# Side-chain replacements in a minibinder against an Amycolatopsis HD domain-containing protein

Target sequence: MAAPLFSPDEAELLVGAALLHDIGYSPELIDTGFHPIDGARYLRETGAPTRLVNLVAHHSCAYREAELRGLTGELAAFPAEVTPIRDALWWADMTTTPDGEMTTVDQRISEVQARYGPADLVTAFIRQAQGELVGAVERTEQHLQAAGIAHA

Starting minibinder sequence: QKKFSSDEAREKFKSLLKRFFERRSNDSRIDKMVERILEKMASFSDKKFVSSFRRAIRLALILYQ

The site on the HD domain-containing protein was a largely helical surface, with hydrophobic residues such as Leu19, Ile23 and Trp91 among acidic ones including Glu12, Asp22 and Asp93. The 65-residue binder met it with three helices. All structures and outcomes described here were computed, so even the most credible effect on binding remains an unmeasured prediction.

Each variant was compared with the parent sequence, the best design at that point. Target residues are labelled as such; all others belong to the binder.

## Basic residues of helix 3

Arg55Tyr/Arg58Leu ranked about level with the parent sequence and was not retained. Arg55 had formed a salt bridge with target Asp93, but lay near the like charge of target Arg108. Tyr55 instead rested against target Ala18, His21, Ala92 and Asp93. Leu58 gave up hydrogen bonds to target Thr95 and only grazed target Met102. New packing and reduced repulsion may have offset the lost polar contacts.

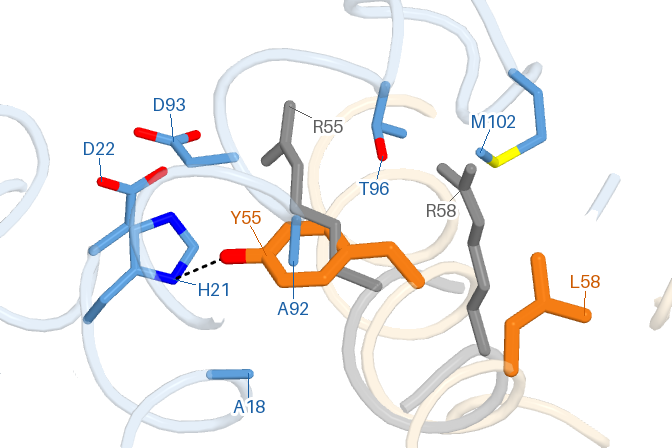
Arg55Tyr/Arg58Leu near target His21, Asp93 and Met102, with old side chains in gray, new ones in orange and target residues in blue. Throughout, dashed lines are the polar contacts of just the one model drawn; the text counts only contacts that most of the models share.

Phe13Gln/Lys48Arg left the ranking essentially unchanged, and the parent sequence stood. Gln13, in helix 1, still touched target Leu19, while Arg48 preserved the salt bridge to target Asp22 and the packing against target Tyr25.

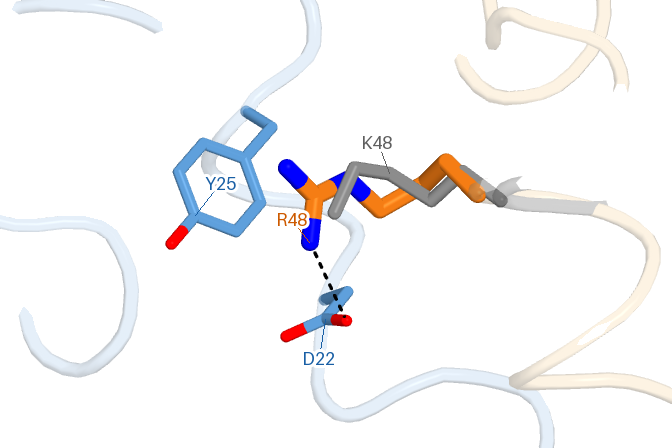
Lys48Arg beside target Asp22 and Tyr25.

## The hydrophobic face of the three helices

Leu17Gly/Arg36Ser was disfavored by the calculation. Leu17 had covered target Leu19 and Leu20, whereas Arg36 had only brushed target Tyr42. The variant could not be placed reliably, but glycine plausibly removed useful packing and destabilized helix 1.

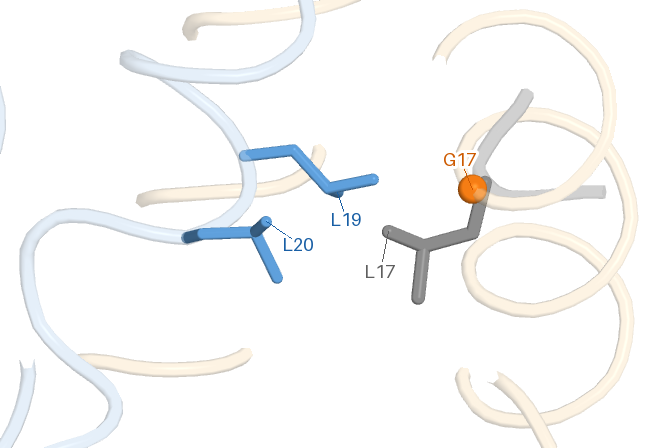
Leu17Gly with target Leu19 and Leu20.

Phe20His/Ile37Thr ranked lower. Phe20 had occupied a patch formed by target Glu12, Leu13, Gly16, Pro49 and Leu52, and Ile37 in helix 2 had met target Ile23. Both replacements added polarity at mostly nonpolar contacts, a possible cause that could not be checked without a dependable pose.

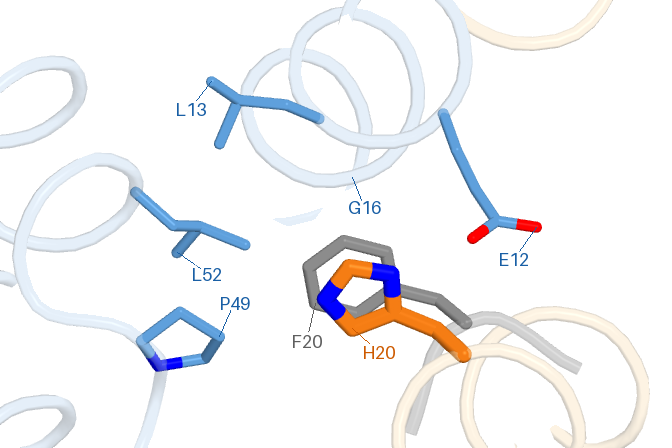
Phe20His among target Glu12, Leu13, Gly16, Pro49 and Leu52.

The calculation disfavored Lys48Gly/Leu59Arg and left its placement uncertain. Glycine could not reproduce the salt bridge from Lys48 to target Asp22. Arginine brought a charge to where Leu59 had nestled against target Leu14, Trp91 and Ala92. Either change could have been responsible.

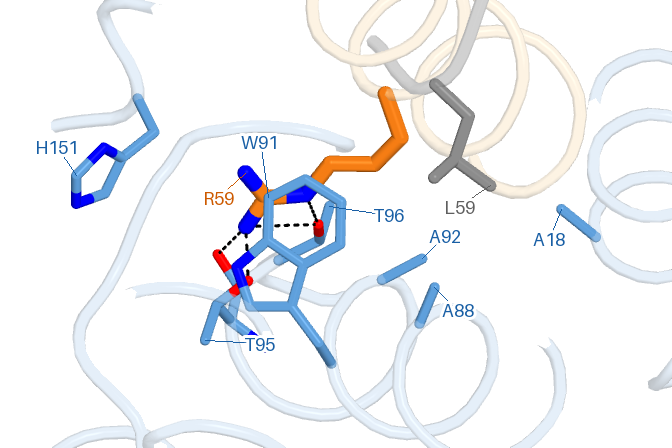
Leu59Arg near target Ala88, Trp91 and Ala92.

Phe20Gly/Lys40Phe ranked below the parent sequence. It removed the Phe20 ring from its patch and the Lys40 charge that had paired with target Glu28. No trustworthy complex emerged to show whether Phe40 could fit against target Leu29 and Tyr42.

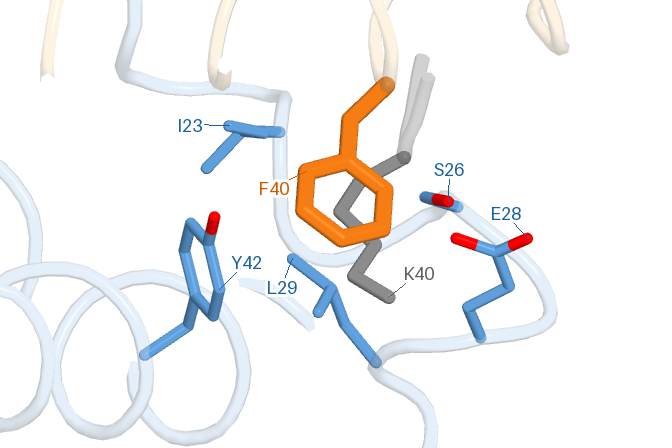
Lys40Phe near target Glu28, Leu29 and Tyr42.

Leu17Phe/Arg58His was strongly disfavored, with no well-defined pose. The larger Phe17 may have crowded target Leu19 and Leu20, and His58 may have fallen short of target Thr95. Because Arg58 had been replaced earlier without net cost, position 17 was a reasonable suspect, though it was not tested alone.

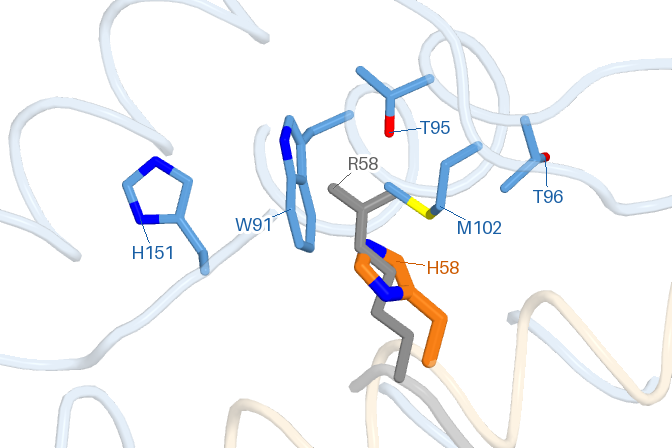
Arg58His near target Trp91, Thr95 and Met102.

## Helix 2, the adjoining loop and the start of helix 3

Lys40Ile/Ser52Val ranked far higher and became the parent sequence. Ile40 surrendered the salt bridge to target Glu28, but kept the packing against target Leu29 and Tyr42 and the backbone hydrogen bond to target Ser26, and also reached target Ile23. Val52 settled against target His21 and Asp22, which serine had scarcely met. Elsewhere, Arg19 gained a salt bridge to target Glu12. Fuller nonpolar packing at one or both positions probably outweighed the lost ion pair.

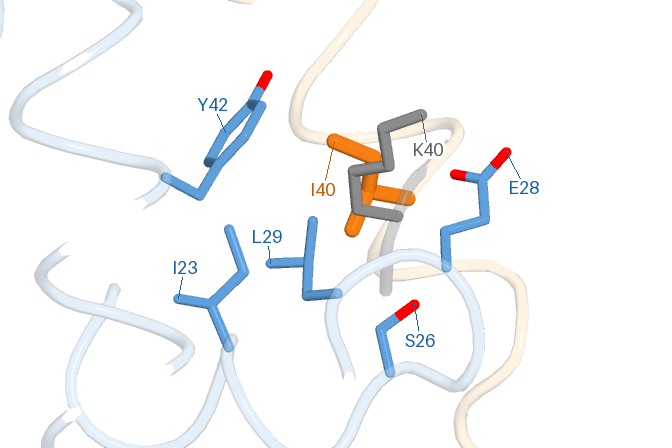
Lys40Ile with target Ile23, Ser26, Glu28, Leu29 and Tyr42.

Leu16Asn/Phe44Asn ranked far lower. Asn16 retained little of leucine's contact with target Leu19. In the loop, Asn44 still met target Tyr25 and Ser26 but no longer target Asp22 and Ile23. The binder shifted, and salt bridges from Arg24 and Lys47 disappeared. Small amides appeared to be poor substitutes for at least one of these hydrophobic groups.

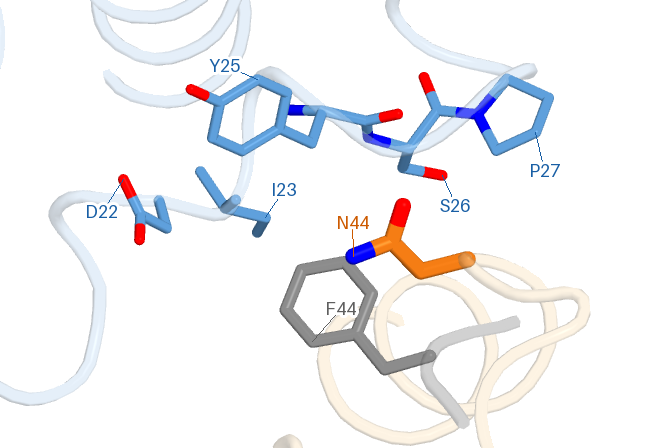
Phe44Asn beside target Asp22, Ile23, Tyr25 and Ser26.

The calculation strongly disfavored Phe13Leu/Ser51Ile. Leu13 maintained contact with target Leu19, but Ile51 exchanged a hydrogen bond to the backbone of target Pro98 for packing against target Pro98 and Asp99. Arg23 and Arg24 also lost their salt bridges to target Glu12. A small hydroxyl-bearing side chain may have suited this target loop better than a branched hydrocarbon.

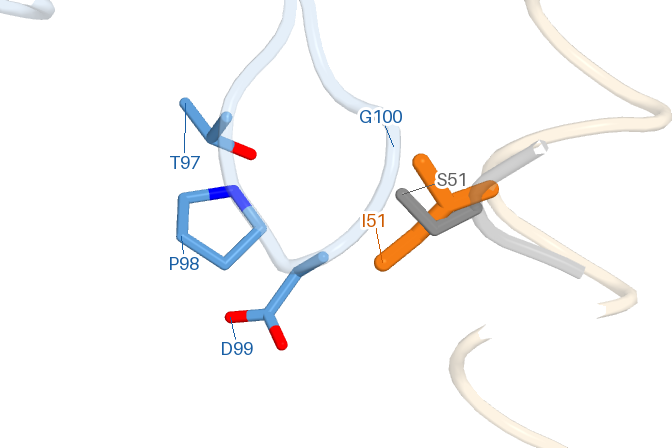
Ser51Ile beside target Thr97, Pro98, Asp99 and Gly100.

## Helix 1 and the surface around target Glu12

Phe20Leu/Met41Leu was favored, and both replacements were carried forward. Leu20 covered less than phenylalanine had, retaining only target Glu12 and Leu13. Leu41 kept target Ile23 and added target Leu19, while Leu16 moved from that residue to target Glu12 and Val15. The gain may have come from this redistribution of packing, but could not be assigned to either leucine alone.

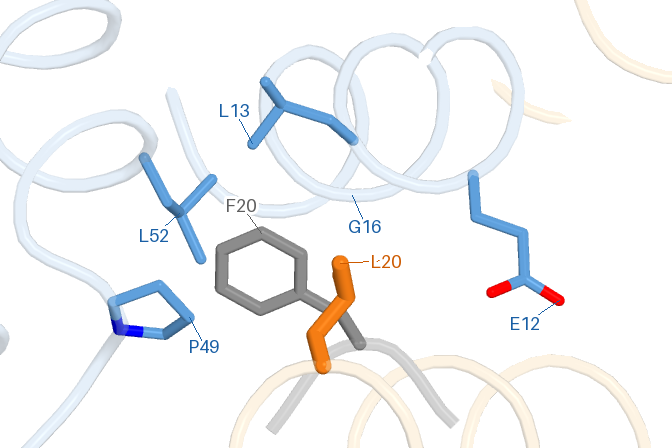
Phe20Leu near target Glu12, Leu13 and Pro49, with the old binder superimposed on the new pose.

Arg19Asn/Leu59His fell far below the parent sequence. Asn19 offered target Glu12 a hydrogen bond in place of a salt bridge. His59 kept the neighbors of leucine and added target Ala88, but put a polar ring in a hydrophobic setting. As with Leu59Arg, polarity there may have been costly, as may the lost charge at position 19.

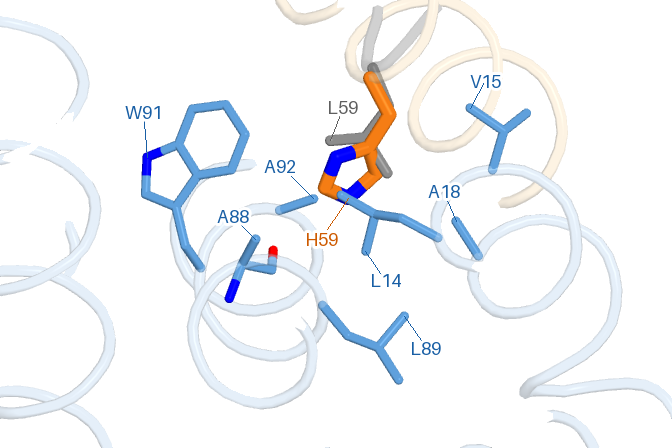
Leu59His among target Leu14, Ala88, Trp91 and Ala92.

Leu20Arg/Lys48Leu was heavily disfavored. Arg20 remained against target Glu12 and Leu13 and added a hydrogen bond to the former's backbone. Leu48 touched target Tyr25 but could not pair with target Asp22, and Leu16 and Leu17 both lost packing contacts. The missing salt bridge and the disturbance along helix 1 were both plausible causes.

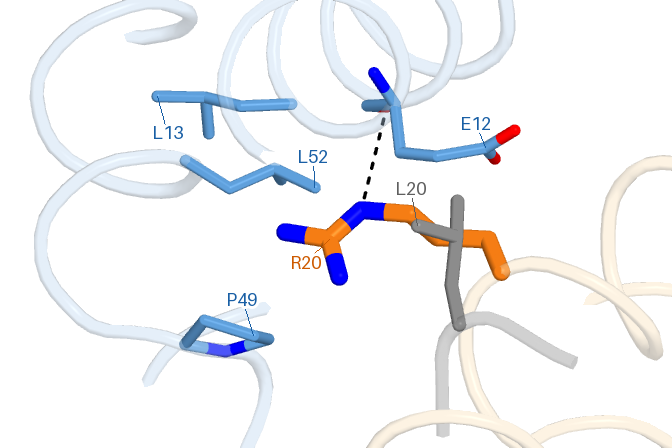
Leu20Arg near target Glu12 and Leu13, with the old binder overlaid on the new pose.

Leu20Ile/Arg23Val ranked lower. Ile20 kept target Glu12 and traded target Leu13 for target Pro49. Val23 made no lasting contact, whereas arginine had formed salt bridges with target Asp9 and Glu12 and a hydrogen bond to the backbone of target Asp9. Losing that network seemed the likelier explanation.

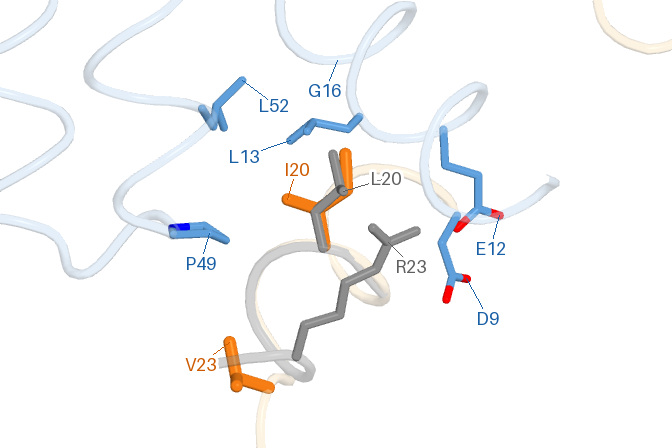
Leu20Ile/Arg23Val with target Asp9, Glu12, Leu13 and Pro49.

## The length of helix 3 and the acidic rim

The calculation favored Ile57Val/Ile62Lys, which became the parent sequence. Val57 met target Val15, where isoleucine had lacked a steady partner. Position 62 left target Trp91 and His151 for target Leu144, and the lysine formed no salt bridge. The binder shifted, bringing Leu20 onto target Pro49 and Leu52 and giving Lys48 a hydrogen bond to the backbone of target Asp93, although Lys47 lost its salt bridge to target Asp99. The benefit may have reflected this reseating more than either side chain's own contacts.

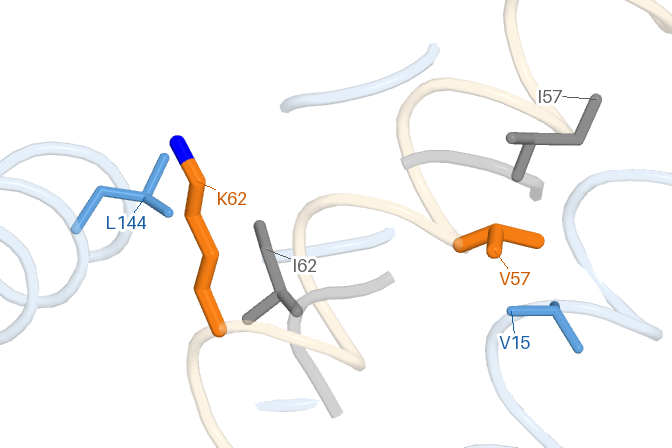
Ile57Val/Ile62Lys with target Val15 and Leu144, the old binder being superimposed on the new pose.

Phe49Leu/Ser51Arg ranked much lower. Leu49 lost the contact phenylalanine had made with target Leu19. Arg51 gained a salt bridge to target Asp22, but gave up a hydrogen bond to the backbone of target Gly100 and approached the positive target Arg108. The pose moved, separating Lys48 from target Asp93. Together with Ser51Ile, this suggested limited room at position 51, although neither replacement was isolated.

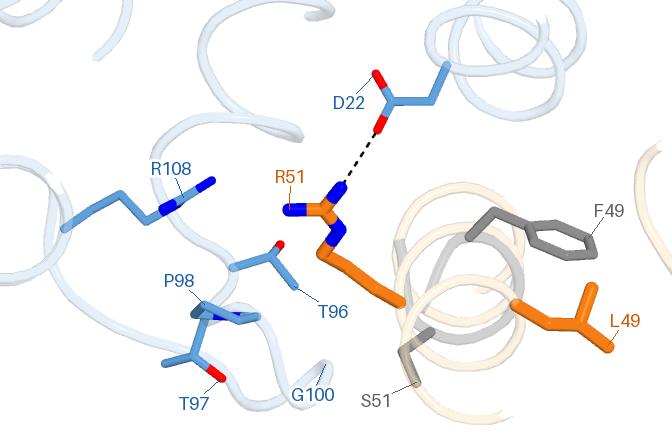
Phe49Leu/Ser51Arg near target Asp22, Gly100 and Arg108, with the old binder overlaid on the new pose.

Arg23Met/Arg36Tyr was strongly disfavored by the calculation. In the parent sequence, Arg23 had paired with target Asp9 and Glu12, and Arg36 with target Glu28. Neutral side chains could not supply those salt bridges, which probably mattered, though the variant's own pose was too uncertain to interpret.

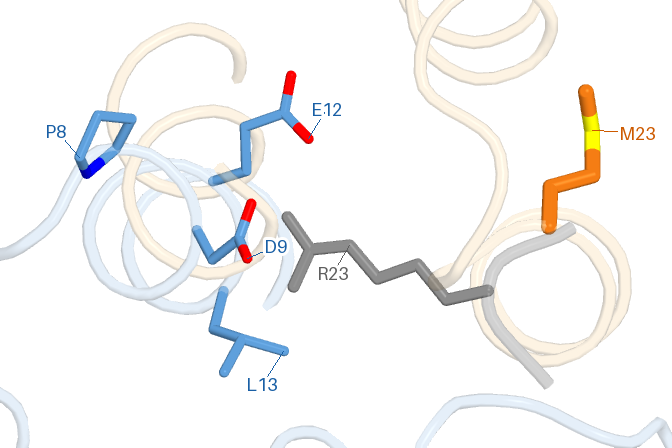
Arg23Met near target Asp9 and Glu12, with the variant placed on the earlier design's pose.

## The interface as a whole

The best design combined Lys40Ile/Ser52Val, Phe20Leu/Met41Leu and Ile57Val/Ile62Lys. It ranked far higher than the starting sequence, and its interface was predicted with confidence.

Final sequence: QKKFSSDEAREKFKSLLKRLFERRSNDSRIDKMVERILEILASFSDKKFVSVFRRAVRLALKLYQ

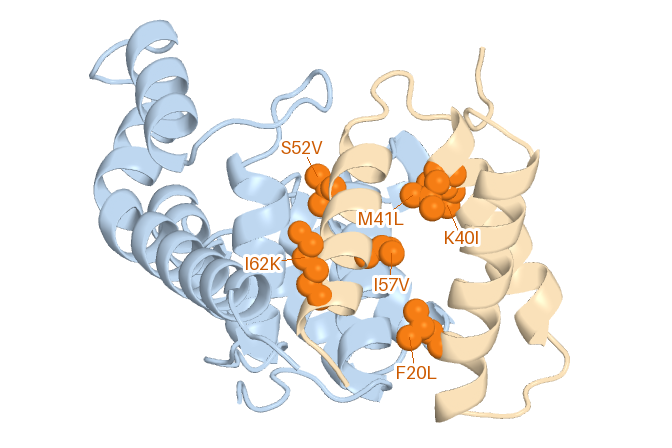
The final complex, with the target in pale blue, the binder in pale orange and side chains that differ from the start as orange spheres.

The predictions favored a hydrophobic face bordered by positive charges, although paired replacements left each positional preference an inference. Leu17, Leu41, Phe49 and Phe53 gathered around target Leu19, Leu16 and Val57 met target Val15, and Ile40 and Phe44 covered target Ile23. Moderately sized aliphatic residues were also preferred at position 20 against target Leu13, at 52 against target His21 and at 59 against target Trp91.

At the edges, the calculation favored arginines at 19 and 23 facing target Glu12 and Asp9, a basic residue at 48 near target Asp22 or Asp93, and a small hydrogen-bonding residue at 51. Changes to avoid, by the same predictions, were glycine in the contacting helices, polar groups at 20 or 59, asparagines at 16 and 44 together, bulk at 51, and removal of the charges at 19, 23 and 48.